Our target was a bacterial protein of the DUF2853 family, or possibly just one domain of it.

Its sequence: MADWAADVKKYAPDADDTVIAGIVKHCGIALQSADSSLVSFSDPAELARVRESFLKKKLGLTEDDASLDAAISSVGAKLAGTSRRNRVTVYYLLADHFGKLSLFG

The starting design, a 64-residue minibinder: SAEDAEIARLERLLREYRRELAALRARPDADGDENARRIIFLEFQIEIIERLLEKHYARQAARQ

The predicted pose of the binder on its target:
Amino acid sequence: MADWAADVKKYAPDADDTVIAGIVKHCGIALQSADSSLVSFSDPAELARVRESFLKKKLGLTEDDASLDAAISSVGAKLAGTSRRNRVTVYYLLADHFGKLSLFG
Amino acid sequence: SAEDAEIARLERLLREYRRELAALRARPDADGDENARRIIFLEFQIEIIERLLEKHYARQAARQ
């Protein structure tokens, strides 16, 4: 298993390993390529995909786009100290933000 | 080439996932919890594979 959990725990020290493993499983093939294992916060199309595929479809959220985009921006601000924003960590922090971690554990 | 082999692998996986997704959507119990979770997973995997293939195809076109 890659160090996905170690990176999550830099931002969420009490993160449950079972929840992290569930997020890794959801990411699937995205983690087999260095490029797709990251989320680019400078790419509007990528952020729209995070909103539509992860927040709306996987997390089942029904908030309006502006509210969902604000949450994505808030997670991006937490990760601004690094150029490498792991998809697992982004998804963990978003699921935590909306109280949806139990979907993965 | 290594890129050609990776493209072929991704194209094969894409066909397999699309076939499975279509089969799940056609089932009478398609809205069951297990099936719904698998459908969401497959839709995401297909999205990722499409993006990876787009990048490969763009890289090949730029070489002409």

The site was a mostly helical surface, comprising the target's stretch from K25 to S36, nearby Y91, and a basic flank with R49, K57, K58 and R87. The binder met it mainly through its second helix. All the structures and outcomes here were computed, not measured.

We begin with R51I, in the binder's second helix. The arginine had rested against the target's R49, positive charge beside positive charge. Against the target, this variant was predicted to perform better than the starting design. Isoleucine kept the contact, presumably without the repulsion, and the binder's Q45 settled against the target's I29. This became the working design.

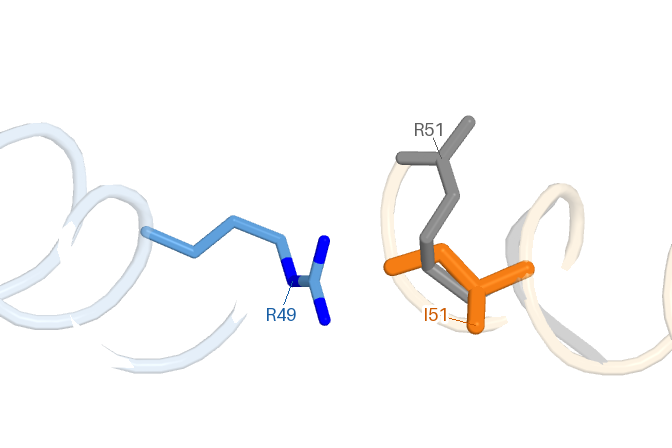
R51I beside the target's R49, with the old side chain gray, the new one orange and target residues blue, as in every close-up. Only one of the repeated predictions is pictured each time, with dashes for its possible hydrogen bonds; a bond that most other predictions lack is treated as absent in the text.

Next came F41H+I48K. The binder's F41 had lain against the target's H26, and I48 against I29 and A30. The pair made predicted binding far weaker, and no reliable complex emerged. Putting a charge on a nonpolar patch was a plausible cause, though the histidine may have contributed. The working design stayed.

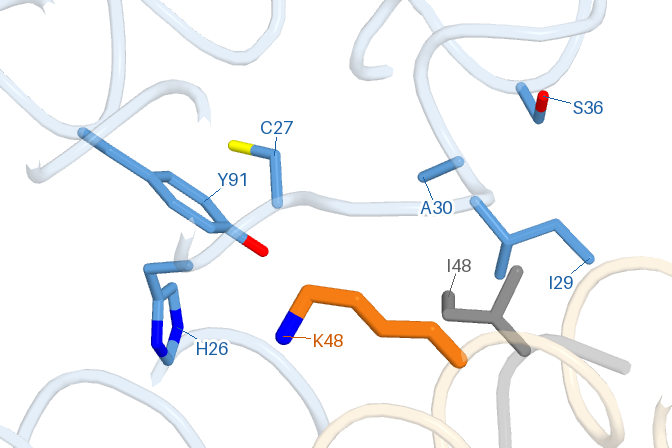
I48K among the target's H26, I29 and A30.

In I51M+R59L, the binder gave up an isoleucine touching the target's R49 and an arginine with no lasting target contact. This was expected to leave the complex about as strong. M51 reached the target's S36, and the binder's E47 formed a salt bridge with R49, while L13 lost touch with the target's I29. Gains and losses may have cancelled, and neither mutation was kept.

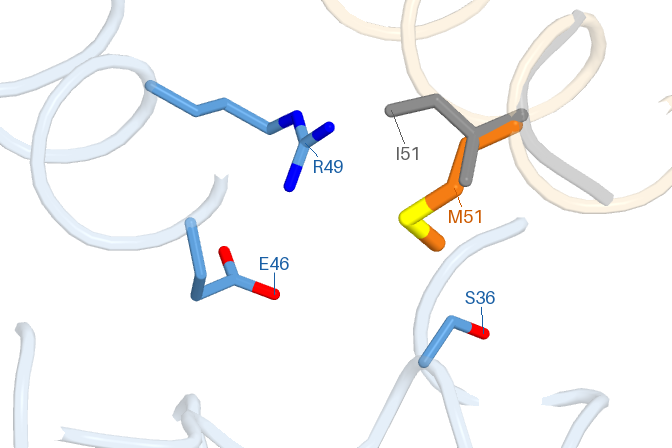
I51M near the target's S36, E46 and R49.

F41P+Q45D replaced the ring on the target's H26 and a glutamine that hydrogen-bonded to the backbone of H26 and I29. The variant was predicted to perform far worse than the working design, and was dropped. It could not be placed with confidence. Proline disrupts helices, and aspartate is shorter than glutamine and lacks its hydrogen-bond donor, so either could have been responsible.

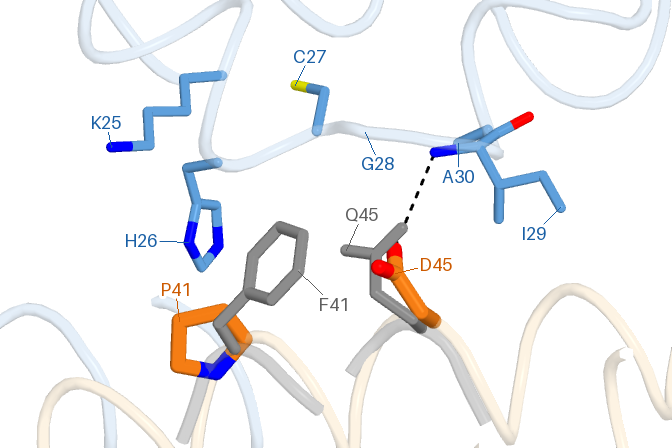
F41P+Q45D along the target's K25 to A30.

F41T+I48R returned to the binder residues covering the target's H26, I29 and A30. Predicted binding became far weaker, again without a dependable arrangement, and the working design stood. As with F41H+I48K, losing the phenylalanine could not be separated from putting a positive charge on a nonpolar surface.

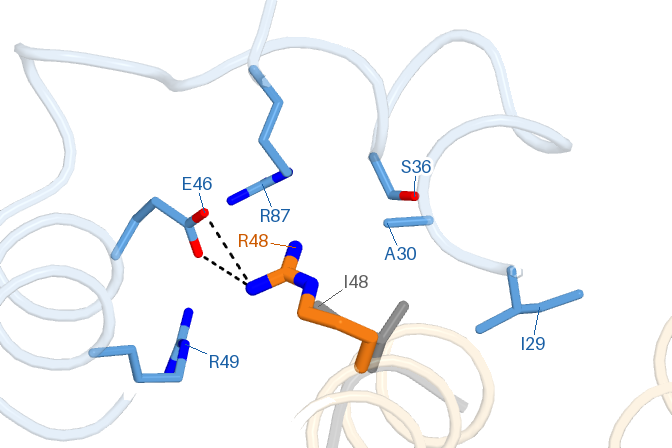
I48R near the target's I29, A30 and R49.

G32S+D33K changed the binder's loop and the start of its second helix, where neither residue had steadily touched the target. The complex was expected to be essentially unchanged in strength. The new side chains made no lasting contact either, which probably explained the result, although the binder's L13 slipped off the target's I29. The pair was not adopted.

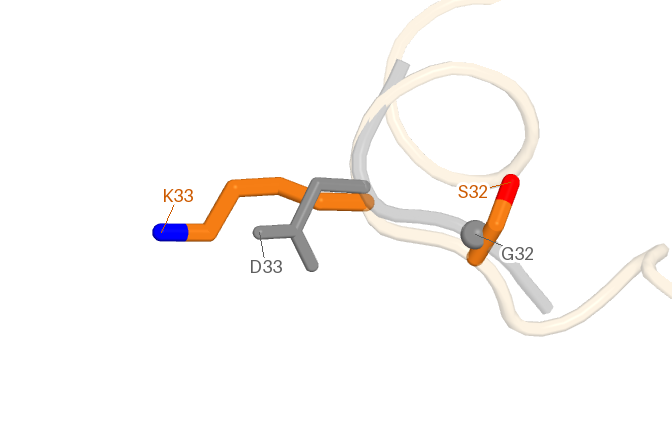
G32S+D33K, with no target residue close enough to draw.

Then came F41L+F44Y. Both binder phenylalanines had touched the target's H26, and F44 also nestled against C27 and Y91. This variant was predicted to fare far worse than the working design, and was set aside. Its position on the target was uncertain. These look like mild substitutions, but leucine gives up a flat ring, and tyrosine adds a hydroxyl that may have found no room or partner.

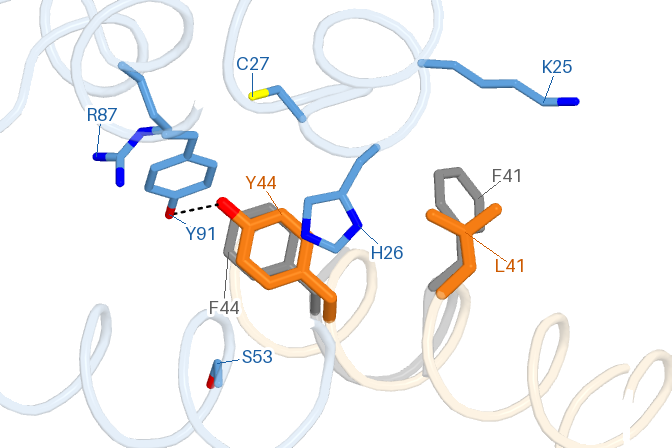
F41L+F44Y around the target's H26, C27 and Y91.

L13I+E47Q involved both binder helices. L13, in the first, had touched the target's I29, while E47 lay against R49 and hydrogen-bonded to S53. Together the mutations made predicted binding stronger, giving a new working design. Both replacements preserved those contacts, and the binder's K55 gained a salt bridge with the target's D35. A subtle shift in fit may have helped, but neither mutation could be credited alone.

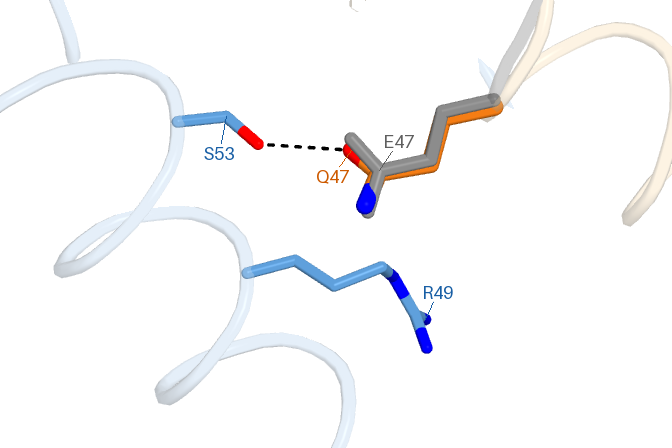
E47Q beside the target's R49 and S53.

E43M+F44L removed the binder's salt bridge to the target's K57, along with the ring against H26, C27 and Y91. It was expected to weaken the complex greatly, and was not retained. No trustworthy model of the complex resulted. Methionine cannot pair with a charge, and leucine probably filled the ring's space poorly.

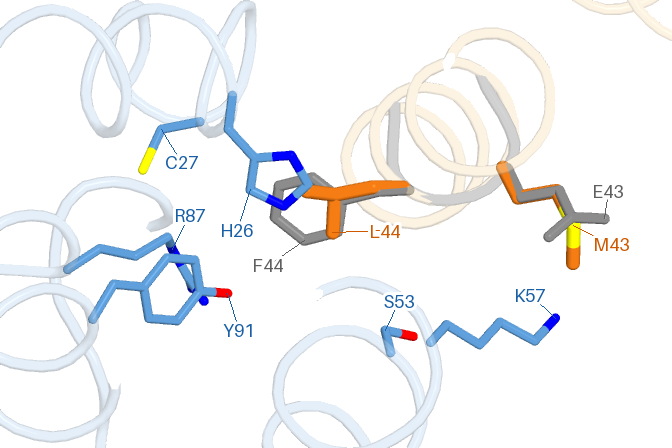
E43M+F44L laid onto the earlier design's pose, near the target's H26, C27, K57 and Y91.

I48V+I51K altered the isoleucines on the target's I29 and A30 and on its R49. The variant was predicted to perform on par with the working design, which stayed. Valine kept its nonpolar contacts, while lysine brought a like charge near R49. The binder's Q45 gained a hydrogen bond to the target's C27 backbone, and Q47 lost its bond to S53. Position 48 apparently tolerated a smaller hydrophobic residue.

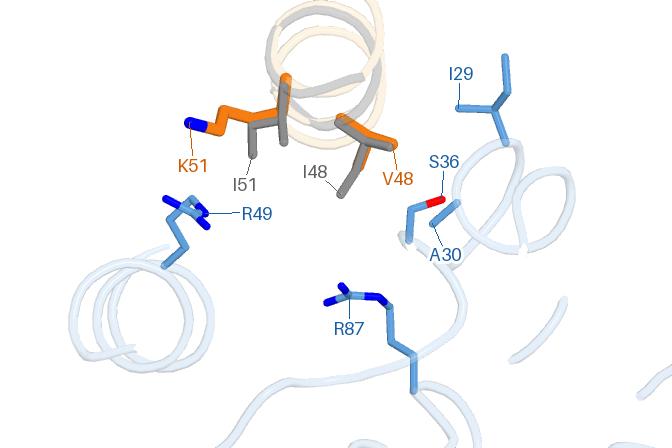
I48V+I51K near the target's I29, A30 and R49.

Q45N+I51R changed the glutamine bonded to the target's H26 and I29 backbone, and the isoleucine on R49. It made predicted binding far weaker, and was discarded. The shorter asparagine still bonded to I29 but no longer to H26. The arginine paired with the target's E46, yet sat near the positive R49 and R87, and the binder's Q47 lost its bond to S53. Shorter reach and repulsion may both have counted.

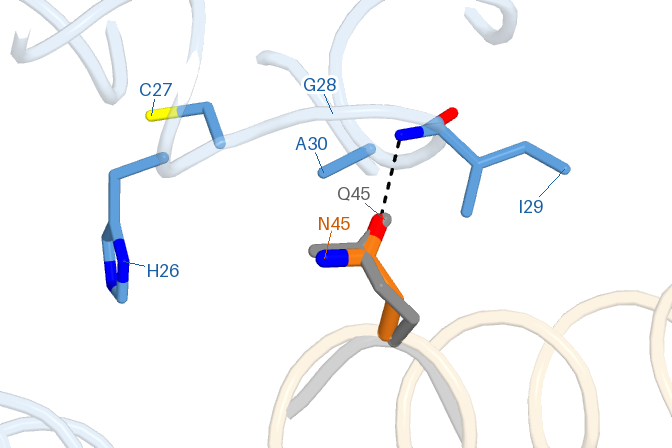
Q45N along the target's H26 to A30.

In I13K+L52F, the outgoing binder residues had contacted the target's I29, and its S33 and S36, respectively. The pair was expected to weaken the complex substantially. Lysine only grazed I29, phenylalanine stayed against both serines, and the bridge from the binder's K55 to the target's D35 disappeared. Lost packing or added bulk could have explained it, and the working design was unchanged.

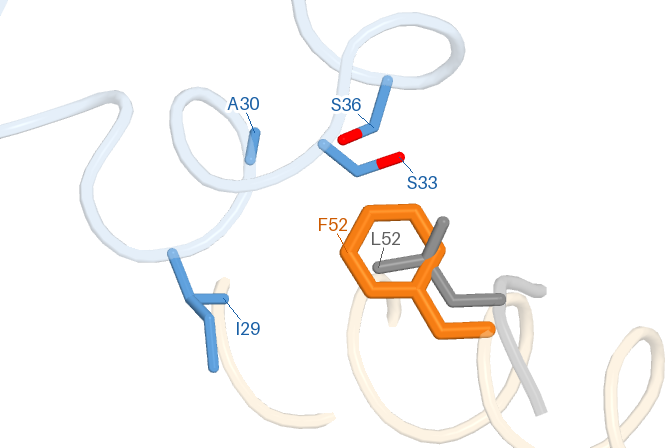
L52F beside the target's S33 and S36.

Q45H was a single mutation of the binder glutamine that bonded to the target's H26 and I29 backbone. The variant was predicted to perform far worse than the working design, and was rejected. No convincing binding geometry was found. Histidine can form hydrogen bonds, but its rigid ring presumably could not present them where glutamine did, which also fitted the results with the shorter aspartate and asparagine.

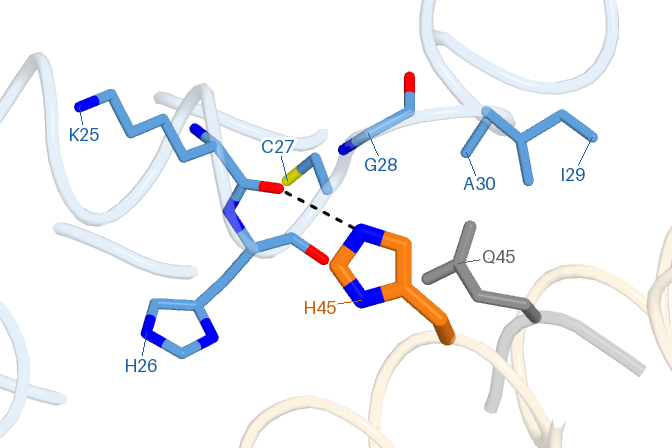
Q45H along the target's K25 to A30.

L52F then appeared alone, replacing the leucine against the target's S33 and S36. It made predicted binding far weaker, and was not carried forward. The ring still touched both serines, but the binder's K55 again lost the target's D35, perhaps because the bulk nudged the helix away. So L52F could account for the earlier pair's loss, leaving the effect of I13K unknown.

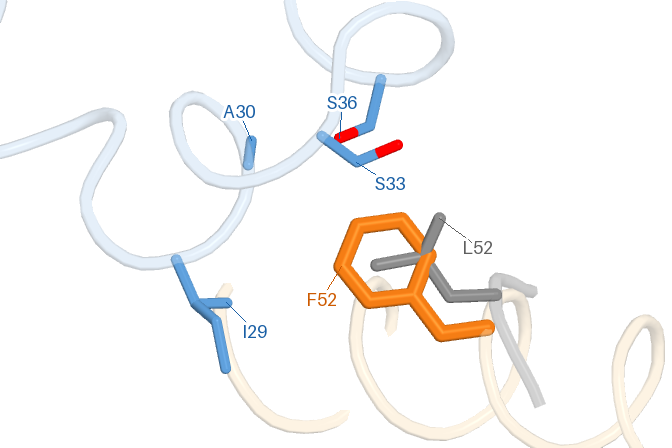
L52F with the target's I29, A30, S33 and S36.

F44L+I51A shrank the binder side chains lying against the target's H26, C27 and Y91 and against its R49. This was expected to weaken the complex severely, and the working design remained. The binder had no well-defined placement. Every variant that replaced F44 had now fared badly, suggesting a close fit for that ring, although each also carried a second mutation.

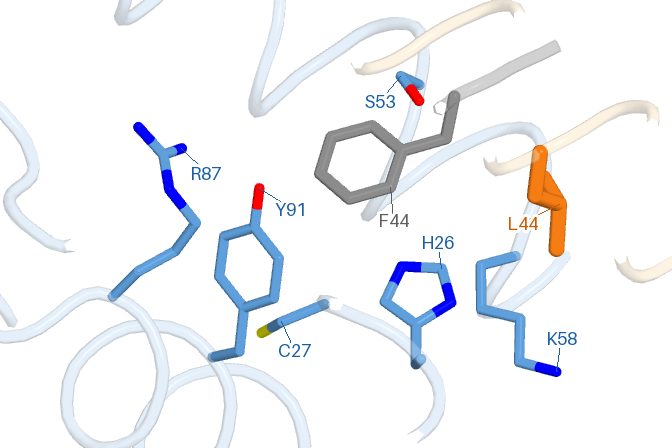
F44L among the target's H26, C27 and Y91.

F41W+I51R enlarged the binder's ring on the target's H26 and replaced the isoleucine on R49. The variant was predicted to perform about as well as the working design, and was not adopted. Tryptophan stayed against H26 and added hydrogen bonding to the backbone of K25 and H26, while the binder's I40 left the target's K58. The arginine restored the like-charge contact with R49, possibly offsetting a gain from tryptophan.

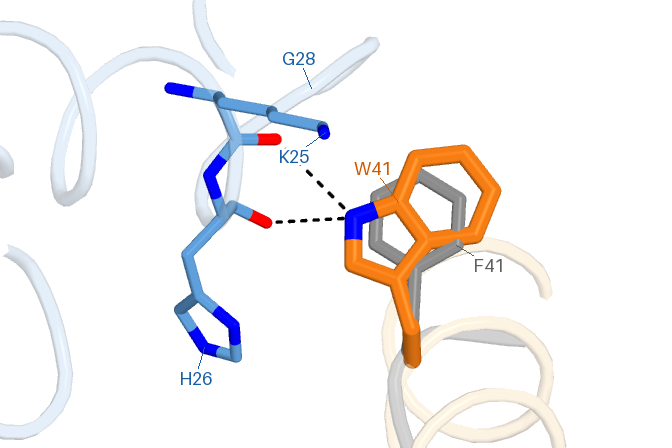
F41W beside the target's K25, H26 and G28.

F41W+L52Q changed that same phenylalanine on the target's H26, together with the leucine on S33 and S36. The pair made predicted binding stronger, and was kept. Tryptophan again bonded to the K25 and H26 backbone, and I40 again left K58. Glutamine hydrogen-bonded to S33 while still touching S36. Each plausibly supplied a partner for polar target atoms, though neither was tested alone.

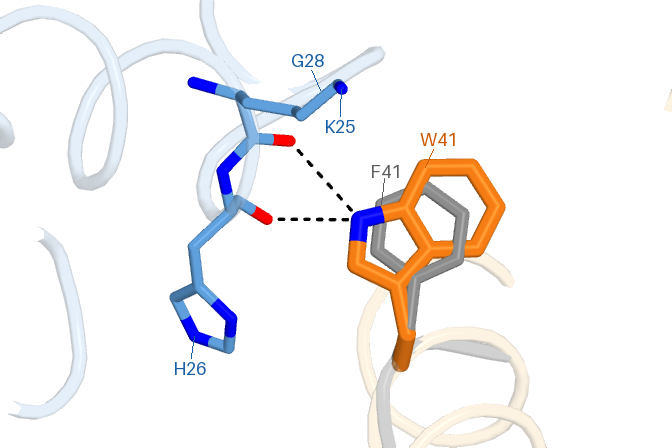
F41W with the target's K25, H26 and G28.

That variant was the best overall. It carried L13I+F41W+E47Q+R51I+L52Q, and was predicted to bind far better than the starting design, with a confidently modelled interface.

Its sequence: SAEDAEIARLERILREYRRELAALRARPDADGDENARRIIWLEFQIQIIEIQLEKHYARQAARQ

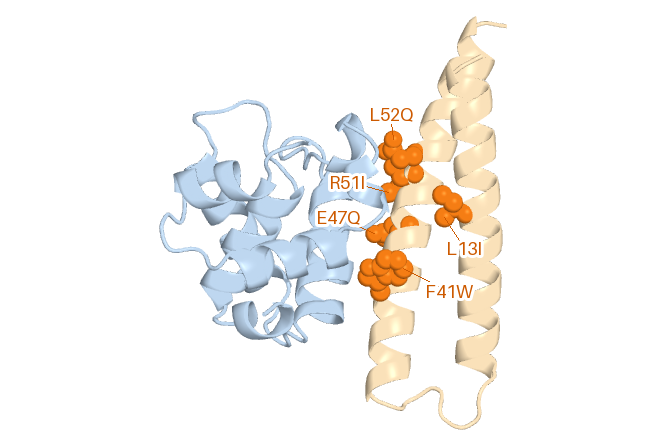
The final complex, with the target pale blue, the binder pale orange and side chains that differ from the start as orange spheres.

So what did this target want from a binder? At the centre, the predictions favored large aromatic rings around the target's H26: phenylalanine at binder position 44, and tryptophan or phenylalanine at 41, with tryptophan also able to bond to the backbone. They favored glutamine at 45, apparently for its reach to the target's backbone, and branched hydrophobic residues at 13, 48 and 49 over the target's I29.

Around that centre, the preferred design placed an uncharged side chain at 51 and glutamine at 47 against the target's R49, and glutamine at 52 against the serines. The binder's E43 and K55 paired with the target's K57 and D35.

The clearest things to avoid, according to the predictions, were histidine at 45 and phenylalanine at 52, with a milder caution against arginine at 51. Evidence from paired mutations also argued against positive charge at 48, smaller residues at 41 or 45, and any of the replacements tried for F44.